# Nanobody design against a cupin type-2 domain-containing protein

Target, a cupin type-2 domain-containing protein: MPGYSARPPAIPTLLVDDAVVRVTRWDFEPGAATGHHVHGMGYVVVTMTECEFLIEDATGEHRLKRPVGEVYRRDAGVEHNVINGGKKPMSFIEIEYK

Starting nanobody (VHH), numbered sequentially along the chain: QVQLVESGGGSVQAGGSLRLSCAASGNTLSNYPVGWFRQAPGKEREGVAALLASSGITYYADSVKGRFTVSLDNAKNTVYLQMNSLKPEDTALYYCAAMEPFFGFVTLGERWYAYWGQGTQVTVSA

Backbone model:
């Protein structure tokens, strides 16, 4: 039971939501997490800070660093928990295409 | 804004089936991520199933996979939880909940859910 409520929440800020795209800024204090979730849309991520990700998914835990300004894409159906595994706040923009 | 009202709870013997309903008013549920949660006596509330019908995405807790199915009837603006092969461990107060419609994911994490029904009791006897 522990762990799920022990982490601070990641904070979303809706920036754009129209017929074509949804754009959300995500802000994570150290240790903050989205919680496990499944994406309903394909999406692009643009890092706004250096991001030290800790990613939990079906295959276990994965740690990776991404520099500021990195861009990558993921498909709909991705299932994971996204955590700030670093000691500094991190932020990224998520662009979901409809 | 959306209001949610659950129904369909009751008592059933182990191995039986029940279908819970979650009728919505105020807005259409097809664009809302919708979840079913349950709270057994003395336990914390847990997510069991979630659906974002517009994207066709569902998510189930491991304890109910293969036994429970979540679905939406757009015409009735109602989400269903079909519960088959019920076990005494499924005894709980079941809640329907919805996230704000701007979220594009489903989750069993209750902190994301803004709109909640009052709950409907399911009791499964051995």

Every structure here is computed, and every statement about binding is drawn from those models rather than from measurement.

## 1. L108R

The first mutant replaces L108, a hydrophobic residue in the binder's CDR3, with a long, positively charged arginine. The starting design has no reliably modelled binding position, so L108 has no known partner on the target.

The mutant is predicted to bind worse than the starting design, which remains the incumbent. It does not settle on the target either, so there are no contacts to explain the difference.

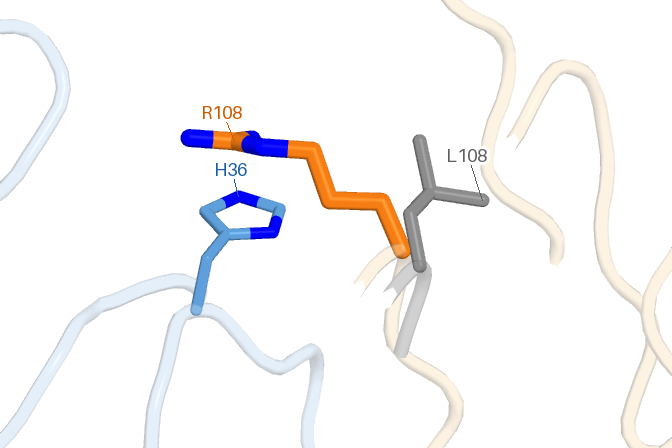
The L108R substitution near target H36, with the old side chain in gray, the new one in orange and target residues in blue. Throughout, dashed lines are the polar contacts of just the one model drawn; the description keeps to bonds found in a majority of the models.

## 2. I57V, F102I, R111E

I57V shortens a CDR2 side chain, while in CDR3 F102I trades a ring for a branched aliphatic group and R111E reverses a charge. None of the original residues has contacts that can be trusted.

Predicted affinity is lower, and the starting design stays. The mutant's placement is also uncertain, and the loss cannot be assigned to any one substitution.

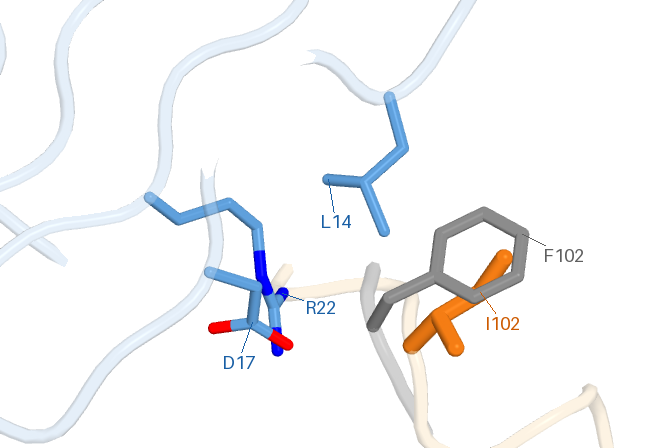
F102I, shown with target L14, D17 and R22.

## 3. F102W, F105Y, R111K

These CDR3 substitutions each keep their chemical class: F102 gains a larger ring, F105 gains a hydroxyl, and R111 becomes another cation. The old side chains have no established target partners.

The combination is computed to be unfavorable and is dropped. These conservative changes yield no defined complex, leaving the cause of the decline unknown.

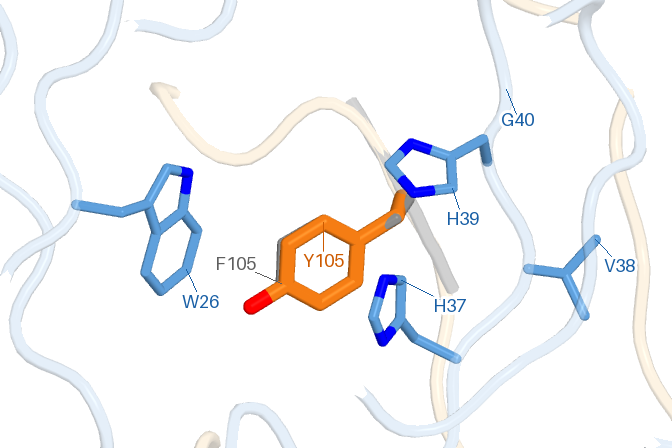
F105Y beside target W26, H37, V38, H39 and G40.

## 4. F105L

F105L keeps this CDR3 position hydrophobic but removes its aromatic ring. What F105 touches in the incumbent is unresolved.

Predicted affinity decreases, so phenylalanine stays. Because the substitution is made alone, it hints that position 105 benefits from a larger or flatter side chain, although no dependable structure backs that inference.

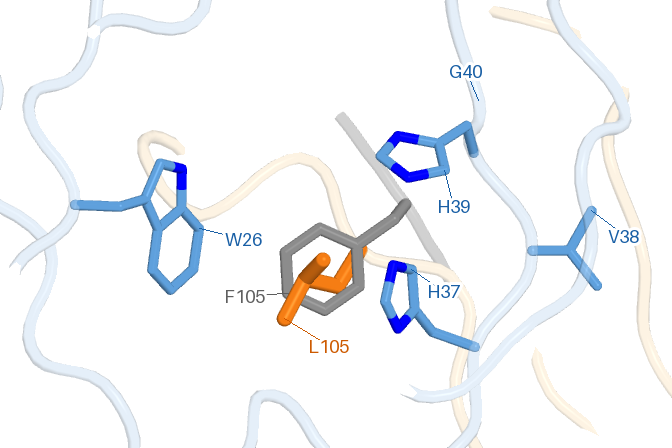
F105L with target W26 and the stretch from H37 to G40.

## 5. I57L, F102L, F105P

I57L moves the branch point of a CDR2 side chain. F102L and F105P remove rings from CDR3, and the proline also restricts the backbone. The residues being replaced have no reliable contacts.

This mutant is predicted to bind worse, and the incumbent is unchanged. Its docking remains ambiguous. Losing the ring at 105 may contribute, as in mutant 4, but the other substitutions could matter as much.

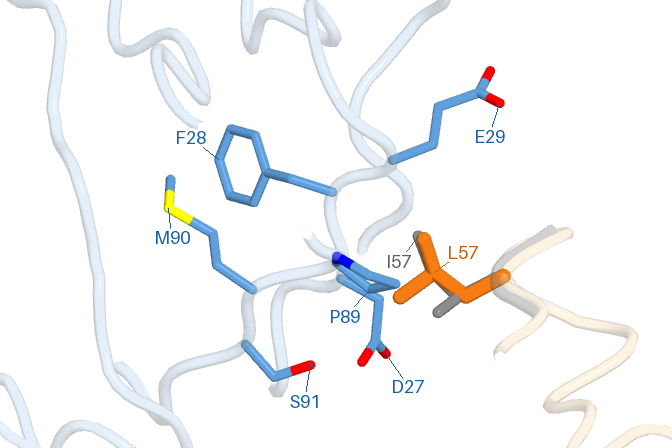
I57L, with the old binder laid onto the new pose, near target D27, F28, E29, P89, M90 and S91.

## 6. F103Y, G104A, V106A

Within a short stretch of CDR3, F103 acquires a hydroxyl, G104 acquires a methyl group and V106 is trimmed to alanine. None can yet be paired with a target residue.

Together they are predicted to destabilize the complex, and none is kept. Alanine allows fewer backbone conformations than glycine and buries less surface than valine, but without a credible binding mode neither effect can be confirmed.

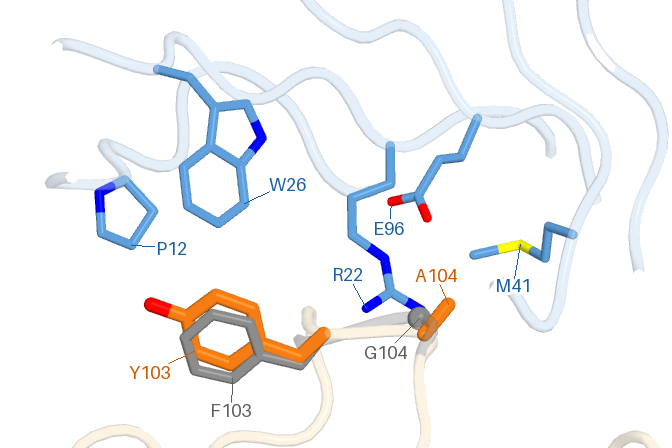
G104A and F103Y among target P12, R22, W26, M41 and E96.

## 7. S55G, I57F, T107D

In CDR2, S55G removes a small polar side chain and I57F introduces an aromatic one. T107D places a negative charge in CDR3. The contacts of the original residues are undetermined.

The result is a lower predicted affinity, so the starting design is still the incumbent. The mutant finds no convincing position on the target, and the models offer no structural reason for the loss.

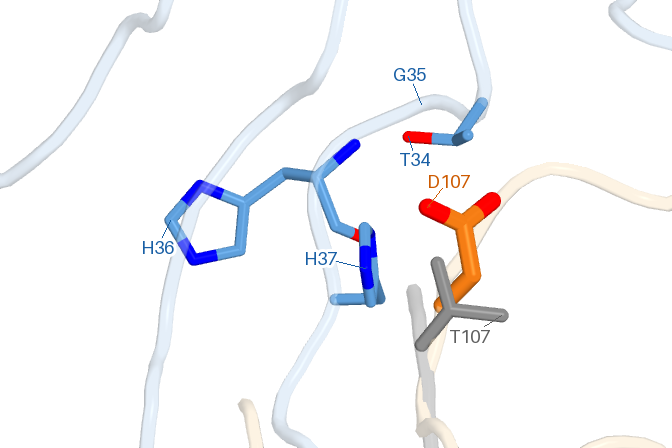
T107D alongside target T34, G35, H36 and H37.

## 8. I57V, Y59V, P101A

I57V and Y59V put compact valines in CDR2, and P101A releases a proline constraint in CDR3. As before, the old residues have no assignable partners.

The mutant is predicted to bind better and becomes the incumbent, carrying all three substitutions forward. It also adopts a well-defined binding position. Binder V57 rests against target V38 and G40, V59 also lies against V38, and A101 only grazes target R22.

The valines plausibly suit the small nonpolar patch around target V38, while alanine may let CDR3 take a shape that proline disfavors. No substitution can be credited individually, and I57V was also part of the unsuccessful mutant 2.

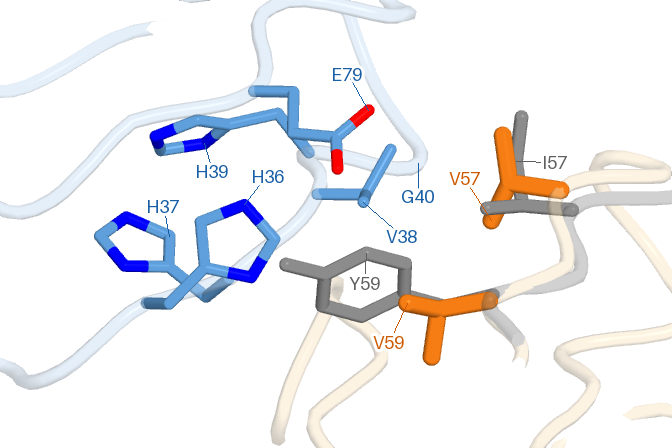
Y59V and I57V with target H36 to G40 and E79.

## 9. F102R

Binder F102 lies against target L14, and its backbone hydrogen-bonds to target R22. The substitution replaces its nonpolar ring with a flexible cation.

Predicted affinity is essentially unchanged, and mutant 8 remains the incumbent. R102 forms a salt bridge with target D17 and keeps the backbone bond to R22, but it gives up the L14 packing. Elsewhere, binder S55 loses a hydrogen bond to the backbone of target G40. The gain and the losses appear to cancel, a reminder that a salt bridge need not be worth more than the hydrophobic contact it replaces.

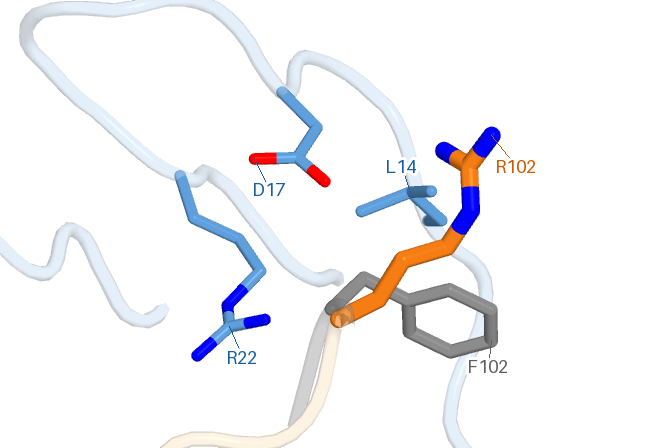
F102R in the neighborhood of target L14, D17 and R22.

## 10. T58Y, F102W, V106W

Large aromatics go into three binder positions. T58, in CDR2, only brushes target V38. F102 has its L14 packing and backbone bond to R22, while V106 both lies against target V38 and shares a backbone hydrogen bond with it.

Predicted affinity falls sharply, and the mutant is discarded. The defined binding mode disappears. Crowding is a reasonable guess, particularly where tryptophan replaces a valine whose backbone sits directly against the target, but the three effects cannot be separated.

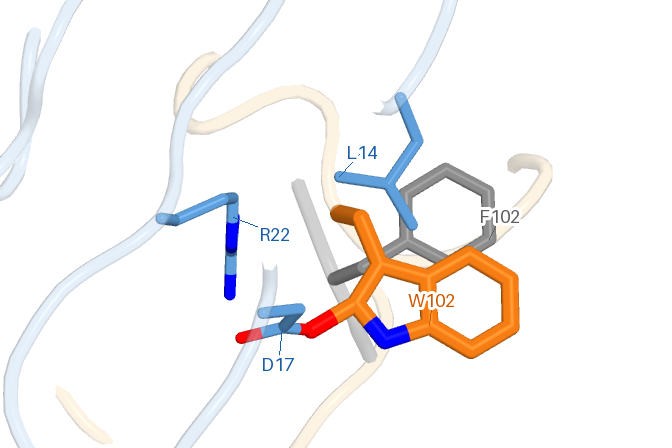
F102W, drawn with target L14, D17 and R22.

## 11. F102R, G109E, A114G

F102R again replaces the ring that contacts target L14, this time with two other CDR3 substitutions. Neither G109 nor A114 touches the target consistently.

The set is predicted to stabilize the complex, and this mutant becomes the incumbent. R102 pairs with target D17, though it also sits near the like charge of target K98. E109 lies against target G35, and G114 stays out of steady contact. Binder F103 gains packing on target R22, and G104 gains a backbone hydrogen bond with target M41, while the bond from S55 to target G40 is lost.

Since F102R alone was neutral, the improvement probably depends on G109E, A114G or their interplay with the arginine. The new contacts at unchanged residues suggest that CDR3 seats more closely.

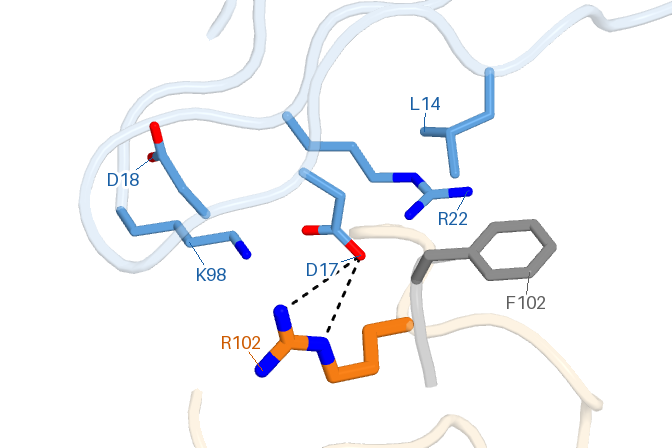
F102R surrounded by target L14, D17, D18, R22 and K98.

## 12. S55G, G104Y, R111L

Binder S55 rests on target G40. G104 hydrogen-bonds through its backbone to target E96 and to the backbones of G40 and M41. R111 lies against target P9 and hydrogen-bonds to the backbones of A33 and T34. The substitutions remove the serine side chain, give the glycine a bulky ring and make position 111 nonpolar.

The mutant is predicted to bind much worse, so mutant 11 stays. No reliable complex remains. G104Y is a natural suspect, because a backbone held so close to the target probably leaves little room for tyrosine, but it is not tested alone.

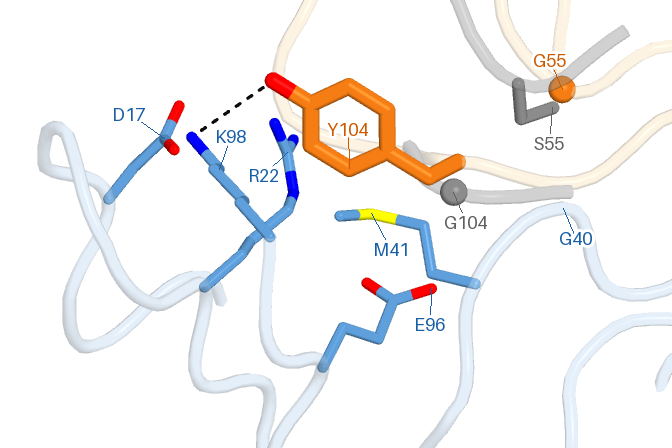
G104Y and S55G with target D17, R22, G40, M41, E96 and K98.

## 13. A101P, R102F, E109G

Three CDR3 positions revert to their starting residues. In the incumbent, A101 grazes target R22, R102 pairs with D17 close to K98, and E109 contacts G35.

The reversions are computed to be strongly unfavorable and are not kept. The binder loses its defined position even though both CDR2 valines remain. Mutant 8 docked well with F102 and G109, so suspicion falls on the restored proline, which may restrict the loop's shape. This is not a clean comparison, since the two mutants also differ at 114.

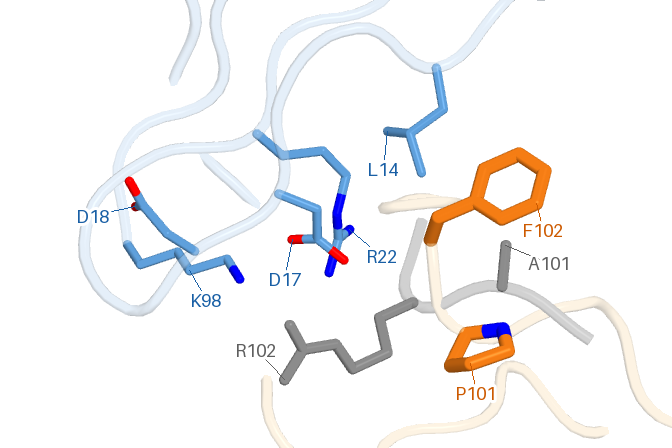
R102F and A101P near target L14, D17, D18, R22 and K98.

## 14. V57Y, R102Y, F103W

Binder V57 sits against target V38 and G40, R102 makes the salt bridge with D17, and F103 packs against P12 and R22. Each is replaced by a large aromatic residue.

A large decrease in predicted affinity leaves the incumbent in place. The mutant cannot be positioned with any certainty. R102Y removes the charge pairing, and the added bulk at 57 and 103 may overfill sites that are already occupied, though the share of each is unknown.

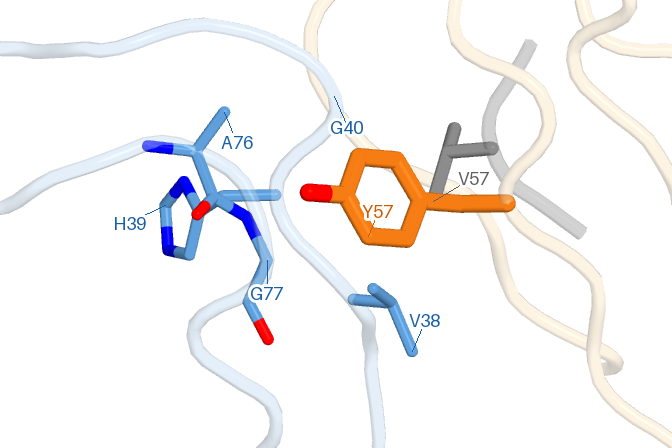
V57Y next to target V38, H39, G40, A76 and G77.

## 15. F105W

Binder F105 packs against target H37. Tryptophan extends its aromatic surface, with no other substitution made.

Predicted affinity increases greatly, and F105W joins the incumbent. W105 keeps the H37 contact and also reaches target W26 and H39, while neighboring binder V106 loses its packing on V38.

The broad indole ring probably fills a site lined by aromatic side chains more completely than phenylalanine does. This agrees with the loss predicted for the smaller leucine in mutant 4, and here the gain belongs to a single substitution.

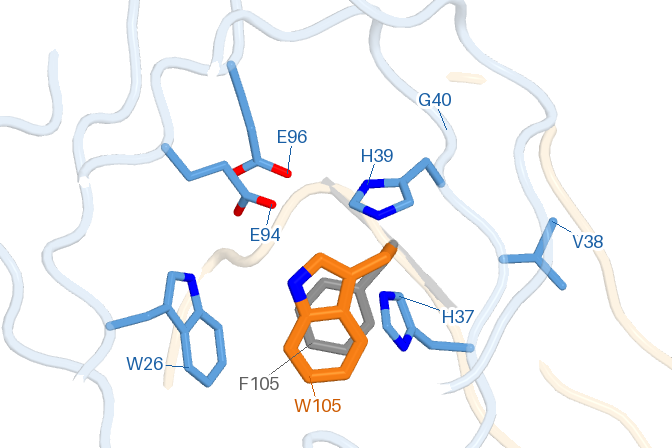
F105W among target W26, H37, V38, H39, G40, E94 and E96.

## 16. T58K, G104S, W105F

T58K adds a charge at a CDR2 position with no persistent target contact. G104S adds a small polar side chain where the backbone bonds to target G40, M41 and E96. W105F shrinks the ring that contacts target W26, H37 and H39.

This combination is predicted to destabilize the complex severely, and mutant 15 stays. K58 makes no steady contact. S104 hydrogen-bonds to target R22 and E96 and keeps the backbone bond with G40, but now only packs against M41. F105 retains W26 and H37 but no longer reaches H39. Binder F103 loses its packing on R22, while R102 regains a backbone bond to R22 and V106 regains its packing on V38.

Undoing F105W probably explains much of the loss, and serine may also shift the loop. The added contacts evidently do not compensate.

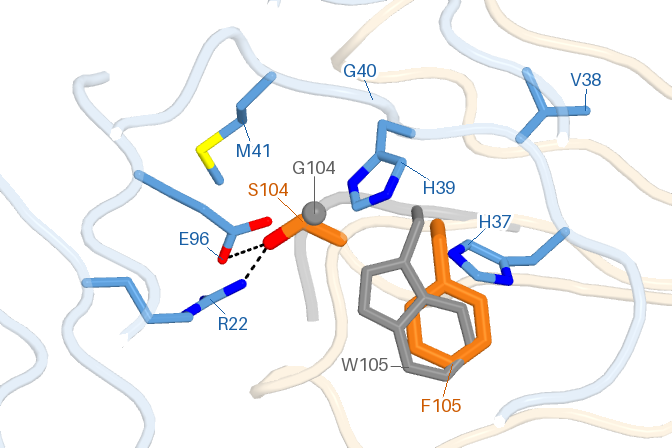
G104S and W105F with target R22, H37 to M41, and E96.

## 17. A101M, R102K, G104P

A101M lengthens a side chain that grazes target R22. R102K keeps the positive charge that pairs with target D17 but shortens its reach. G104P makes the hydrogen-bonded glycine rigid and removes its backbone NH.

Predicted affinity is far lower, so none of these is carried forward. M101 still only skims R22, and K102 does the same, with no salt bridge to D17. P104 presses against target R22, M41 and E96, keeping only the backbone bond with G40. Binder V106 regains packing on V38, but E109 loses a hydrogen bond to the backbone of target H36.

The likely costs are the lost charge pair and the lost backbone bonds, which proline's packing does not appear to repay.

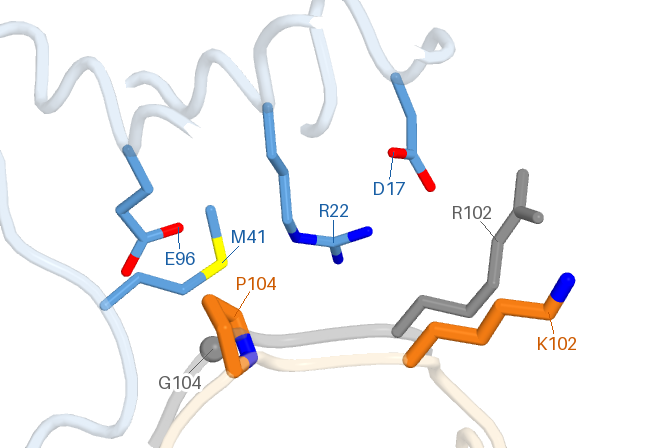
G104P and R102K beside target D17, R22, M41 and E96.

## 18. S55T, L108I, R111G

S55T adds a methyl group to the CDR2 residue resting on target G40. L108I reshapes a side chain with no steady contact. R111G removes the side chain that packs against target P9 and hydrogen-bonds to the backbones of A33 and T34.

The mutant is predicted to bind better and becomes the incumbent. T55 now touches target M41 as well as G40, while neither I108 nor G111 contacts the target consistently.

The extra packing by threonine may help, and glycine may relax the loop. The contacts do not explain why losing the arginine's interactions is tolerated, and no substitution is isolated.

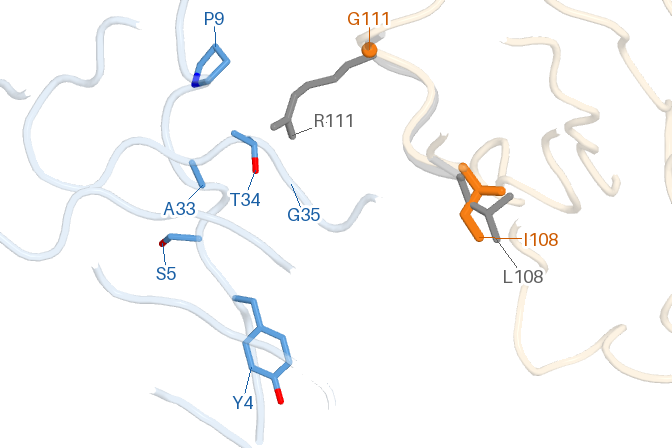
R111G and L108I with target Y4, S5, P9, A33, T34 and G35.

## The resulting design

Mutant 18 is the best design overall. It has a confidently modelled interface and is predicted to bind far better than the start. It carries S55T, I57V, Y59V, P101A, F102R, F105W, L108I, G109E, R111G and A114G.

Final sequence: QVQLVESGGGSVQAGGSLRLSCAASGNTLSNYPVGWFRQAPGKEREGVAALLASTGVTVYADSVKGRFTVSLDNAKNTVYLQMNSLKPEDTALYYCAAMEARFGWVTIEEGWYGYWGQGTQVTVSA

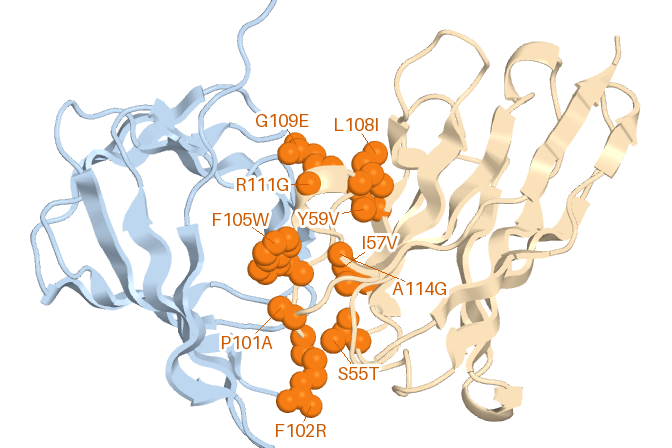
The whole final complex, with the target in pale blue, the binder in pale orange and side chains that differ from the start as orange spheres.

## What this target wants from a binder

The predictions favor a CDR3 that combines aromatic packing with close backbone contact. The clearest preference is for tryptophan at binder position 105, against target W26, H37 and H39. Binder F103 covers target P12 and R22, and W112 packs against P12, W26 and T34 while hydrogen-bonding to the T34 backbone.

Glycine appears best suited to binder position 104, where its backbone bonds to target G40, M41 and E96. Every replacement belonged to a mutant predicted to bind worse, though always alongside other substitutions. Binder V106 continues the backbone pairing at target V38, and T107 and E109 bond to the backbone of target H36. Arginine at 102 reaches target D17, but alone it is computed to be no better than phenylalanine.

In CDR2, the models favor compact side chains, with threonine at 55 and valines at 57 and 59 covering target V38, G40 and M41.

The predictions argue against a smaller side chain at binder position 105. On the weaker evidence of combined substitutions, they also disfavor proline at 101, any side chain at 104, and bulky aromatics at 57 or 106.